# Designing a minibinder against bacterial ribosomal protein uL5, mutation by mutation

The target is the large ribosomal subunit protein uL5 from bacteria, and the binder is a 91-residue minibinder. No binding was measured for anything below: structures and outcomes alike are computed predictions.

Target sequence: MARLKEFFKNTVSPELQKKLNLSNVMQIPEIKKVVLNIGVGNASTDKKIVQTALDHLSRIAGQKAVVTKARKSIAGFKIRDGWPLGVKVTLRKNCMYEFLDRVINITLPRVRDFRGVDVNGFDRRGNFNFSFKELVFPELDLDELDPNVSGMNVTIVTSARTDLHAYELLKAFSFPFRGVLKQQSTGESA
Starting binder sequence: GGEPFSEEELAIILQYLFQQMRNKKSYKEYLKELTTPEEQKQFKKNMKAVFQIENLDGKLTQQAQQMGASDDEIKDFKEYMKKLKEEIEKQ

Folding the sequences together gives this model.
Amino acid sequence: MARLKEFFKNTVSPELQKKLNLSNVMQIPEIKKVVLNIGVGNASTDKKIVQTALDHLSRIAGQKAVVTKARKSIAGFKIRDGWPLGVKVTLRKNCMYEFLDRVINITLPRVRDFRGVDVNGFDRRGNFNFSFKELVFPELDLDELDPNVSGMNVTIVTSARTDLHAYELLKAFSFPFRGVLKQQSTGESA
Amino acid sequence: GGEPFSEEELAIILQYLFQQMRNKKSYKEYLKELTTPEEQKQFKKNMKAVFQIENLDGKLTQQAQQMGASDDEIKDFKEYMKKLKEEIEKQ
């Protein structure tokens, strides 16, 4: 069993129930999946770049990634039906927690000039988005990095229904946020 | 729900637009590359859909940062998009 999965069951889940005043254990937010995506952009027609992105993402994730393809032509943006757009992998269960453990404790602290992850990544539906500018992961050697394969988007999908509950969930896993989650205006200024 | 583009599609669209900002591509130049009136009509529709995206300003910033843009280039990208919007609404 992954360390963070056990940590959630034994420590985070009870703490969240108390902190968020949840009367039912089914209400306790949990991390459902983590989706990783590397876009290939204008390099989509170069099979070497797509294969490089696929290899890098599969090694970072610890499981096989898949190529994402356009499902329609989008006029004016040089996207044709069936063209590769990027590579994606969805992590669940133990693989998800193992990845999060590496990101929180190894990868994020090693980011150049790291001052925390911005809290603006919440989408009001209980999900959190952030990105890496460079693929500087322990799974990759520095000489393998390709300037055409840079950046990775990370989406953490949770069962939380609010940004607050998702924020407290991730904070309980020691996710290194920068700043404080802002409250939305309730219309007092309008 | 009801978004006109997937997350992956939008990322590619914004990446392409940022590259064209660096090339200083005008709206007229986009239209010249499209061979039929139907393609031009669809491009205009697609751009209008882009302009309606929730938190577009933040998404422009995020995309430019992922492409290594300086703060000045991020400002240029936002101005470029504003200029395109004005051209499309005018014509």
């Amino acid at each position: 069993m992954a360390r963070l999965k056990e940590f959630f069951k034994n420590t985070v889940s009870p703490e969240l129930q108390k902190k968020l005043n949840l009367s039912n254990v089914m209400q306790i937010p949990e991390i459902k999946k983590v989706v990783l995506n590397i876009g290939v952009g204008n390099a989509s027609t170069d099979k070497k770049i797509v294969q490089t992105a696929l290899d890098h993402l599969s090694r970072i994730a610890g499981q096989k990634a898949v190529v994402t393809k356009a499902r329609k032509s989008i006029a004016g943006f040089k996207i044709r039906d069936g063209w590769p757009l990027g590579v994606k992998v969805t992590l669940r269960k133990n693989c998800m927690y193992e990845f999060l453990d590496r990101v929180i404790n190894i990868t994020l602290p090693r980011v150049r000039d790291f001052r925390g992850v911005d809290v603006n990544g919440f989408d009001r539906r209980g999900n959190f988005n952030f990105s890496f500018k460079e693929l500087v992961f322990p799974e990759l050697d520095l000489d393998e990095l390709d300037p055409n394969v840079s950046g990775m988007n990370v989406t953490i999908v949770t069962s939380a229904r609010t940004d607050l509950h998702a924020y407290e969930l991730l904070k309980a896993f020691s996710f290194p946020f920068r700043g404080v989650l802002k409250q939305q205006s309730t219309g007092e200024s309008a | 729900g009801g978004e006109p583009f997937s997350e992956e599609e939008l990322a590619i669209i914004l990446q392409y637009l940022f590259q064209q900002m660096r090339n200083k591509k005008s709206y007229k130049e986009y239209l010249k590359e499209l061979t039929t009136p139907e393609e031009q009509k669809q491009f205009k529709k697609n751009m209008k859909a882009v302009f309606q995206i929730e938190n577009l300003d933040g998404k422009l910033t995020q995309q430019a940062q992922q492409m290594g843009a300086s703060d000045d280039e991020i400002k240029d990208f936002k101005e470029y998009m504003k200029k395109l919007k004005e051209e499309i609404e005018k014509q």

## The N-terminal loop and helix 3

The Pro4→Ala, Gln65→Ser variant was built from the starting design, the first incumbent. Toward the target, it was predicted to be neither clearly stronger nor weaker, so the incumbent stayed. In the N-terminal loop, Pro4 had only grazed the target's Lys72, while Ala4 made a backbone hydrogen bond to it. On helix 4, residue 65 touched the target's Lys133 lightly either way. These are peripheral contacts, which may be why little changed.

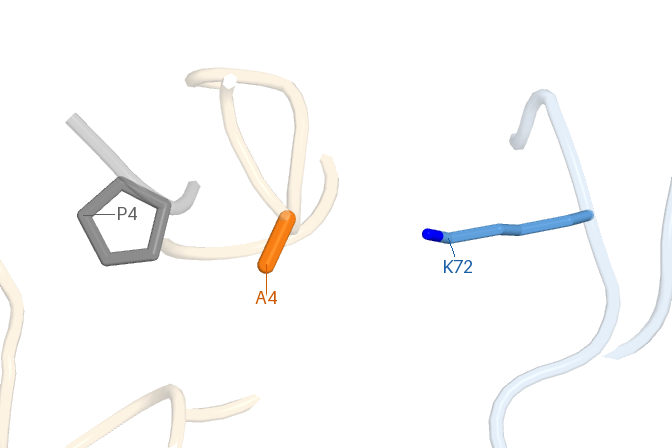
Close-up of Pro4→Ala beside the target's Lys72, with the old side chain gray, the new one orange and the target blue. Only one of the repeated predictions is pictured each time, with dashes for its possible hydrogen bonds; the text counts only contacts that most of the models share.

The next candidate combined Gly1→Tyr, Glu9→Phe, Phe43→Asn and Asn46→Val, and was predicted to underperform the incumbent, which was kept. Glu9 on helix 1 had packed against the target's Ile74 and Leu85. On helix 3, Phe43 had covered the target's Gly76 and Phe77, and Asn46's side chain had hydrogen-bonded to the backbone of the target's Ala75. The model of the variant was too uncertain to read new contacts. One plausible factor is that Val46 has no polar side chain to replace that hydrogen bond.

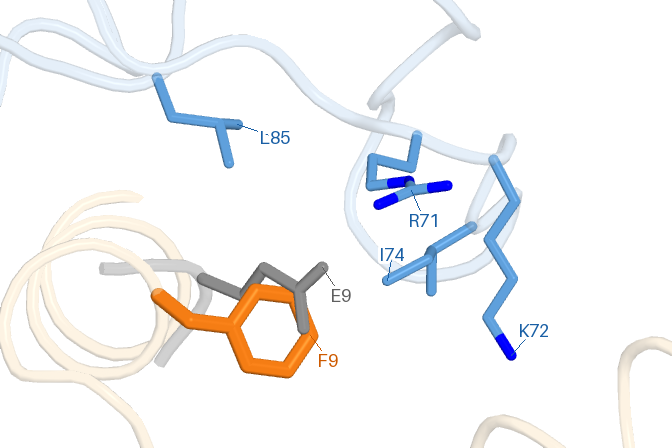
Close-up of Glu9→Phe with the target's Arg71, Lys72, Ile74 and Leu85.

## Helix 4 against the target's Phe130–Lys133 strand

Applied to the incumbent, Gln66→Ala was predicted to be strongly beneficial for binding, and it became the new incumbent. Gln66 had packed on the target's Ser131, with its side chain hydrogen-bonded to the target's Asn153. Ala66 gave that up, but packed on the target's Gly151 and formed a backbone-to-backbone hydrogen bond with it. The likely reason is size: a small side chain lets the helix sit close to the target here.

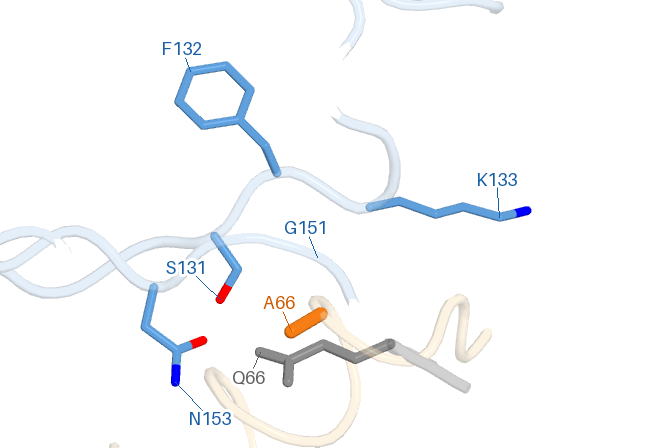
Close-up of Gln66→Ala with the target's Ser131, Phe132, Lys133, Gly151 and Asn153.

For Ala11→Gly, Tyr16→Leu, Gln65→Ile and Ala66→Ser together, the predicted outcome against the incumbent was a large loss, and none was carried forward. Ile65 packed on the target's Ser131 and Lys133, which Gln65 had only grazed. Leu16 kept the target's Phe77 but swapped Lys78 for Ile79. Ser66 lost the backbone hydrogen bond to Gly151 and kept only light contacts, a possible contributor, though the four mutations can't be separated.

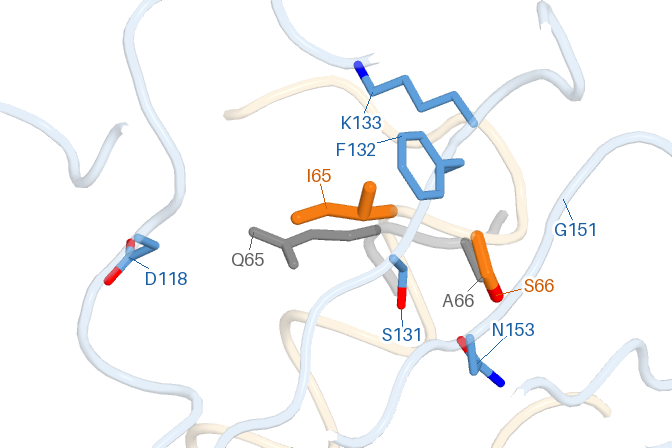
Close-up of Ala66→Ser and Gln65→Ile with the target's Asp118, Ser131, Phe132, Lys133, Gly151 and Asn153.

The Lys59→Tyr variant was built from the same incumbent. Toward the target, it was the weaker binder by prediction, so Lys59 stayed. This helix 4 lysine had no steady contact with the target, and Tyr59 merely brushed the target's Asn129. The contacts don't explain the loss.

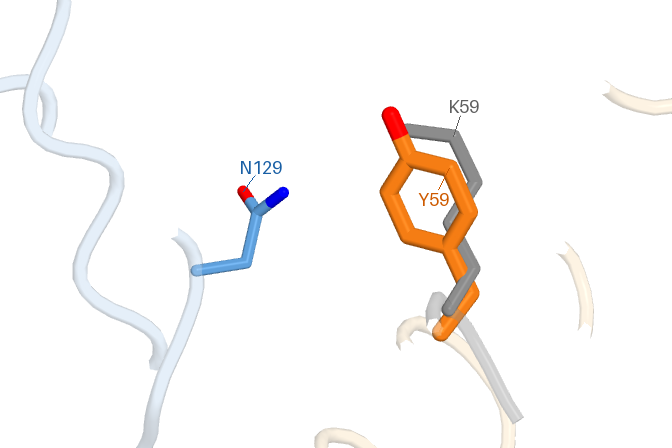
Close-up of Lys59→Tyr with the target's Asn129.

## Helix 1 and the neighboring loop

The binder bearing Phe5→Ser, Glu9→Gln, Ile13→Tyr and Tyr16→Val was predicted to underperform the incumbent by a wide margin, and was dropped. Phe5 had packed on the target's Ile74, Ile13 on Ile74 and Phe77, and Tyr16 on Phe77 and Lys78. Glu9 had formed a salt bridge with the target's Arg71. The variant's placement was too uncertain to compare contacts, but uncharged Gln9 can't form that salt bridge, which may have been part of the problem.

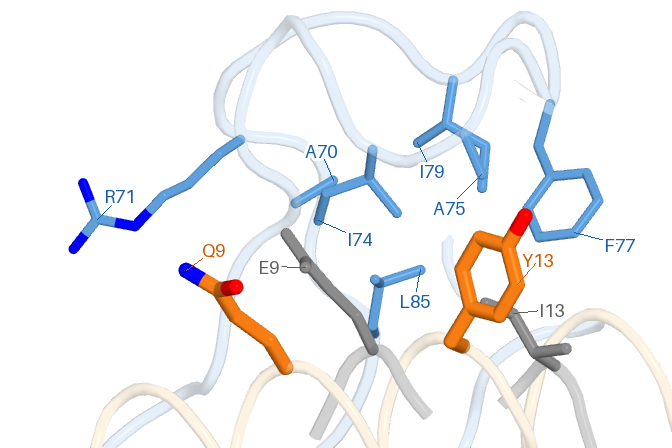
Close-up of Ile13→Tyr and Glu9→Gln with the target's Ala70, Arg71, Ile74, Ala75, Phe77, Ile79 and Leu85.

Applied to the incumbent, Ile12→Phe, Asn46→Glu, Gln62→Val and Glu86→Lys together were predicted to be about neutral for binding, and weren't adopted. Phe12 kept the target's Gly41, Ile79 and Leu85 but lost Gly39 and Val40. Glu46's side chain hydrogen-bonded to the backbone of both Ala75 and Gly76 on the target, where Asn46 had reached only Ala75. Val62 lost Gln62's side-chain hydrogen bonds to the target's backbone, but still packed on the target's Asn129 and Phe130. Residue 86 had no steady contact either way. Gains and losses may have offset each other.

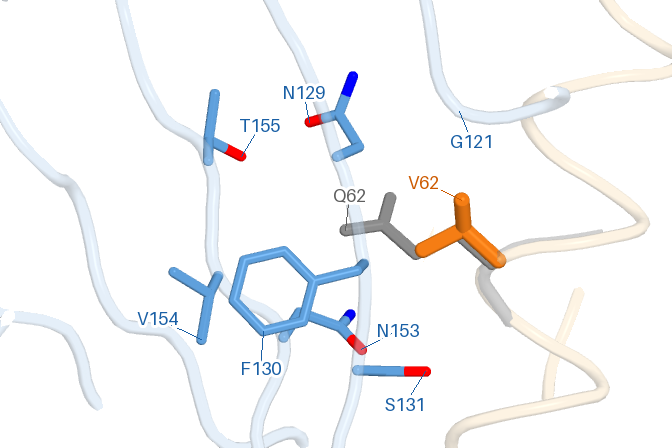
Close-up of Gln62→Val with the target's Gly121, Asn129, Phe130, Ser131, Asn153, Val154 and Thr155.

For Phe5→Tyr, Glu9→Ser, Gln19→Ser and Gly58→Ile, the predicted outcome against the incumbent was a loss, so the incumbent stood. The modelled binder shifted on the target. Tyr5 and Ser9 had no steady contacts, ending Phe5's packing on Ile74 and Glu9's salt bridge with Arg71. Ser19 made only a light contact, while Ile58 packed on the target's Asn120. Losing the charge pair with Arg71 may have hurt, but the group wasn't taken apart.

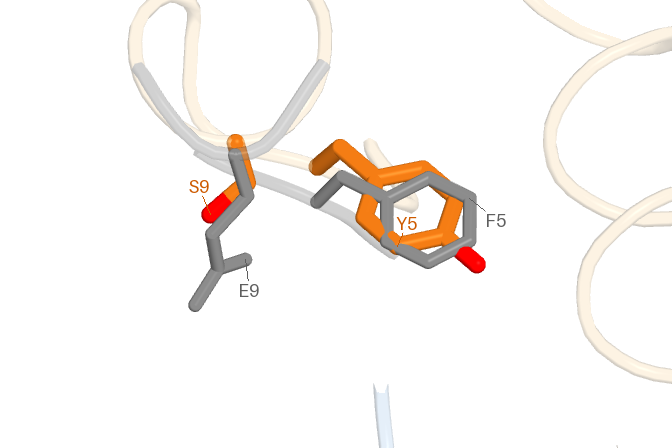
Close-up of Glu9→Ser and Phe5→Tyr, the old binder laid onto the new pose, with no target residue close enough to be drawn.

## Residues 66, 5 and 15

The Ala66→Arg variant was built from the incumbent. Toward the target, it was predicted to be much the weaker binder, and Ala66 stayed. Ala66 had sat against the target's Gly151, sharing a backbone hydrogen bond. Arginine is far larger, and probably too bulky for this close contact. The model gave no reliable placement for the variant.

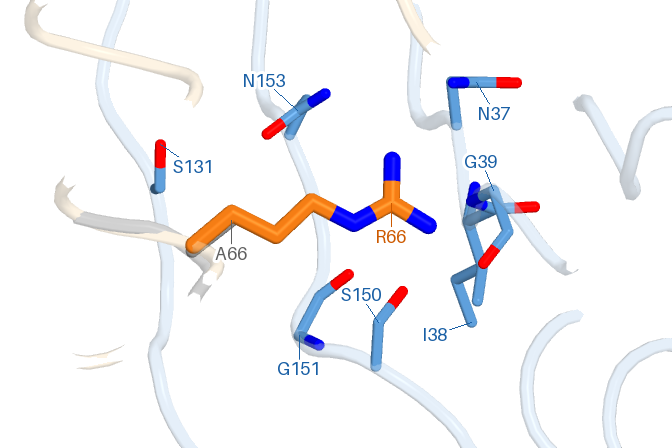
Close-up of Ala66→Arg, laid onto the earlier design's pose, with the target's Asn37, Ile38, Gly39, Ser131, Ser150, Gly151 and Asn153.

The binder bearing Phe5→Met was predicted to fall far short of the incumbent, and Phe5 was kept. Phe5 had packed on the target's Ile74. Methionine is also hydrophobic, so greasiness alone doesn't seem to be enough; the flat aromatic ring may matter. Here too, the variant's contacts couldn't be read with confidence.

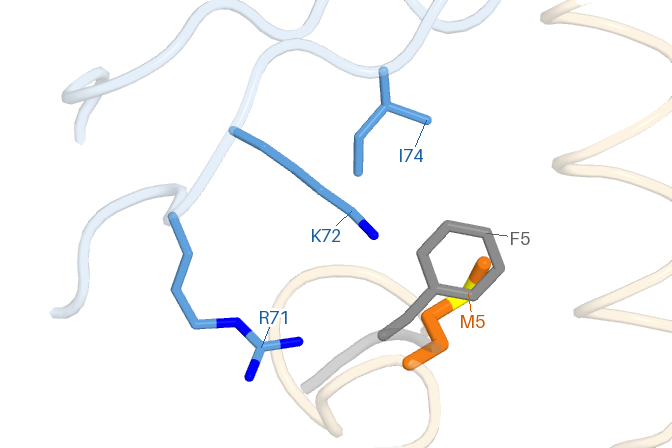
Close-up of Phe5→Met, laid onto the earlier design's pose, with the target's Arg71, Lys72 and Ile74.

Applied to the incumbent, Gln15→Lys was predicted to be beneficial for binding, and became the new incumbent. Gln15, on helix 1, had only light contacts with the target's Gly39, Gly41, Asn42 and Ser150. Lys15's side chain hydrogen-bonded to the backbone of Gly39, a plausible source of the gain. Ala66's backbone hydrogen bond with Gly151 disappeared from the model.

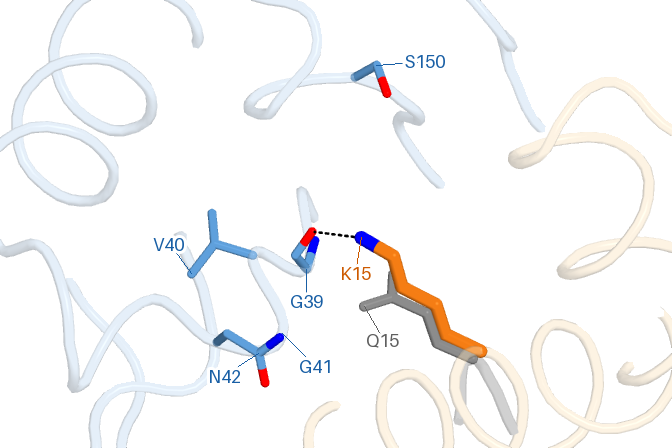
Close-up of Gln15→Lys with the target's Gly39, Val40, Gly41, Asn42 and Ser150.

## Helix 4 and the target's Asp123 loop

For Thr35→Ser, Ile53→Thr, Ala66→Leu and Asp72→Glu, the predicted outcome against the incumbent was a large loss, and the set was rejected. Residues 35, 53 and 72 had no steady target contact before or after. Leu66 packed on the target's Ser131, replacing Ala66's backbone hydrogen bond to that residue, and Lys15 lost its hydrogen bond to Gly39. Leucine's extra bulk is a reasonable suspect, not an isolated cause.

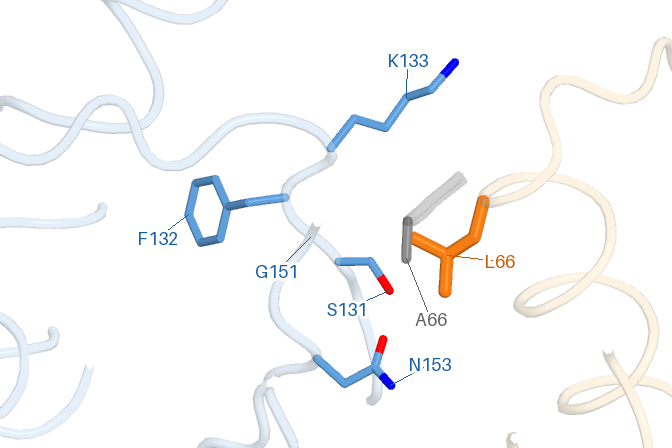
Close-up of Ala66→Leu with the target's Ser131, Phe132, Lys133, Gly151 and Asn153.

The Ile12→Val, Thr35→Leu, Gly58→Met, Gln62→Val variant was built from the incumbent. Toward the target, it was predicted to be the stronger binder, and all four mutations were carried forward. Val12 gave up Gly39 but kept the target's Gly41, Ile79 and Leu85. Leu35 made no steady contact. Val62 again traded polar contacts for packing on Asn129 and Phe130. Gly58 had grazed the target's Asn120, whereas Met58 packed on its Gly121, Asp123 and Asn129. That added side-chain surface may have helped, though the gain belongs to the group.

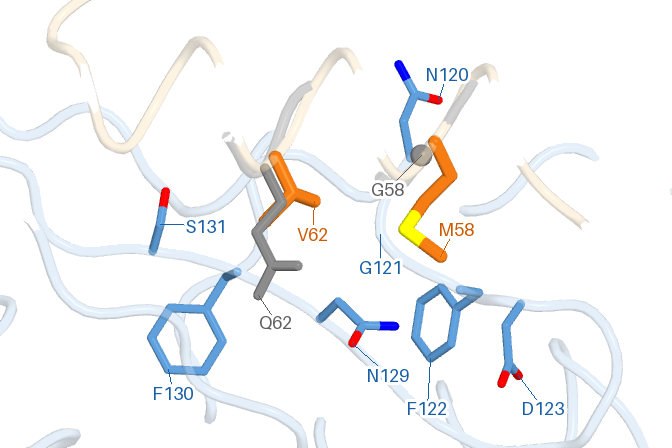
Close-up of Gln62→Val and Gly58→Met with the target's Asn120, Gly121, Phe122, Asp123, Asn129, Phe130 and Ser131.

## Helices 1 and 3 around the target's Phe77

The binder bearing Tyr16→Met and Met58→Gly was predicted to underperform the incumbent by a large margin, so both residues stayed. Met16 still packed on the target's Phe77 and added Lys78. Gly58, with no side chain to offer, returned to a light touch on Asn120. Losing Met58's packing may account for some of the drop, but the pair wasn't split.

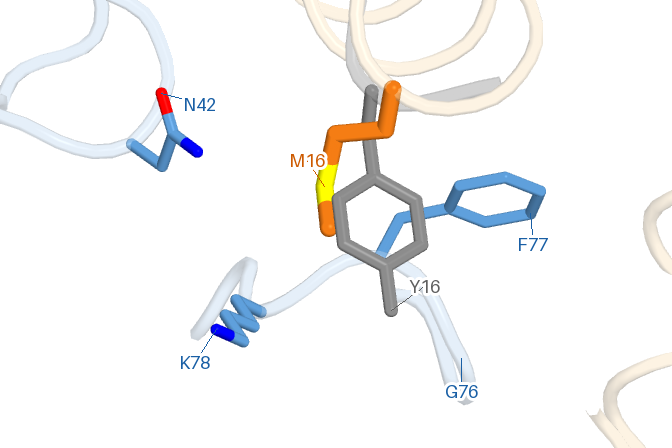
Close-up of Tyr16→Met with the target's Asn42, Gly76, Phe77 and Lys78.

Applied to the incumbent, Phe43→Met with Met58→Val was predicted to be strongly detrimental to binding, and neither was kept. Met43 packed on the same target residues as Phe43, Gly76 and Phe77. Val58 held on to Gly121 but lost Asp123 and Asn129, perhaps because valine is shorter than methionine. The loss of the aromatic ring at 43 could also have contributed.

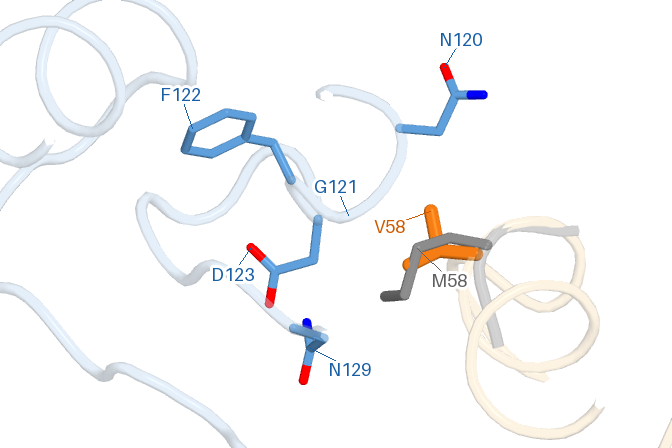
Close-up of Met58→Val with the target's Asn120, Gly121, Phe122, Asp123 and Asn129.

For Tyr16→Gln plus Asn46→Glu, the predicted outcome against the incumbent was a gain, and both were carried forward. Gln16 kept packing on the target's Phe77 and added a side-chain hydrogen bond to its backbone. Glu46 packed on Ile74 and Phe77 and hydrogen-bonded to the backbone of Ala75 and Gly76, where Asn46 had reached Ile74 and Ala75 only. The extra polar contacts with the target's backbone probably helped, even though Lys15 lost its hydrogen bond to Gly39.

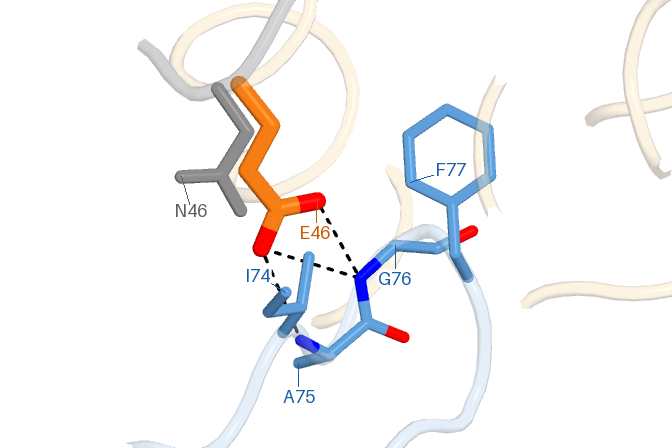
Close-up of Asn46→Glu with the target's Ile74, Ala75, Gly76 and Phe77.

## The N-terminal loop, helix 1 and helix 4

The Pro4→Gly, Lys15→Arg variant was built from the incumbent. Toward the target, it was predicted to be neither clearly stronger nor weaker, and the incumbent stayed. Gly4 kept the backbone hydrogen bond to the target's Lys72 and added one to Arg71. Lys15 had by now only grazed Gly39, and Arg15 grazed Gly41 and Ser150 instead. Both side chains are positively charged, which fits the small effect.

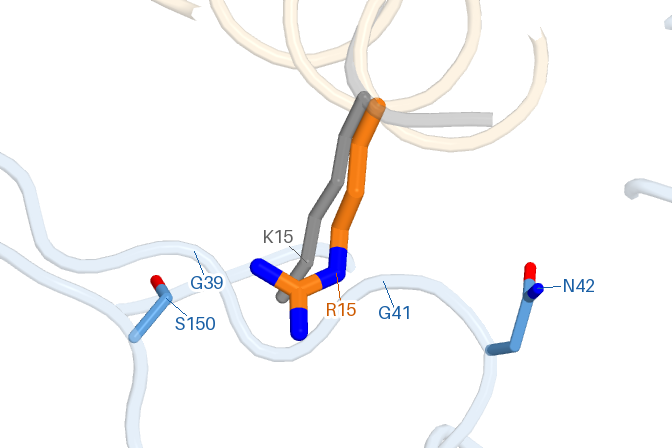
Close-up of Lys15→Arg with the target's Gly39, Gly41, Asn42 and Ser150.

The binder bearing Ser6→Ala, Gln19→Tyr, Val62→Gln and Gly68→Ala was predicted to fall far below the incumbent, and was rejected. Ala6 lost Ser6's packing on the target's Arg71, Tyr19 still only brushed Asn42, and Ala68 packed on Lys133. Gln62 regained hydrogen bonds to the backbone of Phe130 and Val154. Elsewhere, the salt bridges from Glu8 to the target's Lys88 and from Glu9 to its Arg71 vanished, which may have outweighed those gains.

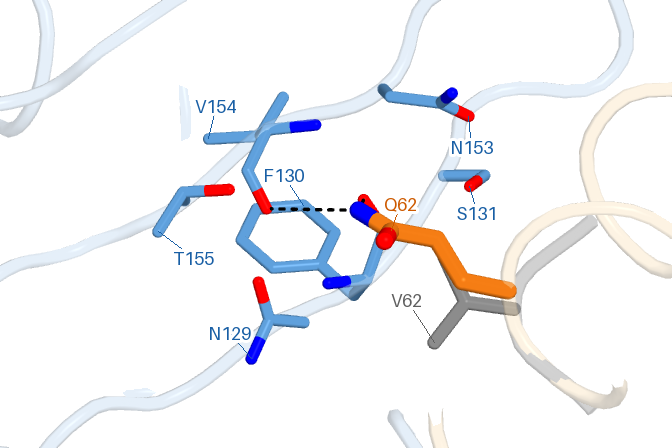
Close-up of Val62→Gln with the target's Asn129, Phe130, Ser131, Asn153, Val154 and Thr155.

The overall best was therefore the incumbent carrying Ile12→Val, Gln15→Lys, Tyr16→Gln, Thr35→Leu, Asn46→Glu, Gly58→Met, Gln62→Val and Gln66→Ala. It was predicted to bind far better than the starting design.

Final binder sequence: GGEPFSEEELAVILKQLFQQMRNKKSYKEYLKELLTPEEQKQFKKEMKAVFQIENLDMKLTVQAQAMGASDDEIKDFKEYMKKLKEEIEKQ

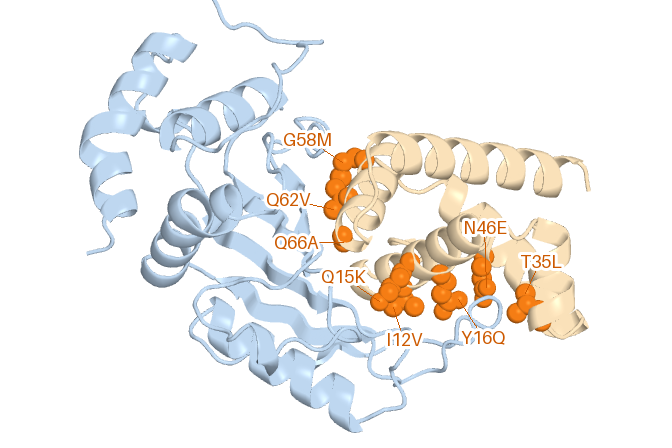
The whole final complex, with the target pale blue, the binder pale orange and the side chains that differ from the start as orange spheres.

## What this target wants from a binder

The predictions favor a small residue at 66, where helix 4 meets the target's Ser131 and Gly151. Alanine clearly beat glutamine and arginine in single swaps; serine and leucine also lost, but in groups.

Around the target's Ile74 and Phe77, they favor phenylalanine at 5, where methionine alone was costly and serine and tyrosine fell in losing groups. Phe43 also looks worth keeping, though its replacements were never tested alone. Gln16 and Glu46 pair packing with hydrogen bonds to the target's backbone, but their gain was shared.

Keep Glu9 opposite the target's Arg71: phenylalanine, glutamine and serine all appeared in losing sets. Glu8, facing Lys88, follows the same charge logic but was never mutated.

At 58, methionine reaches the target's Gly121, Asp123 and Asn129; glycine, valine and isoleucine came out behind, always alongside other changes. Val62 is favored more tentatively, since it appeared in both a neutral and a winning set. Lysine at 15 beat glutamine on its own, and arginine looked tolerable. Position 4 seems forgiving.

Avoid bulk at 66, avoid giving up the acid at 9, and don't assume that more contacts mean better binding: Tyr59 gained a light touch and was still predicted to be worse.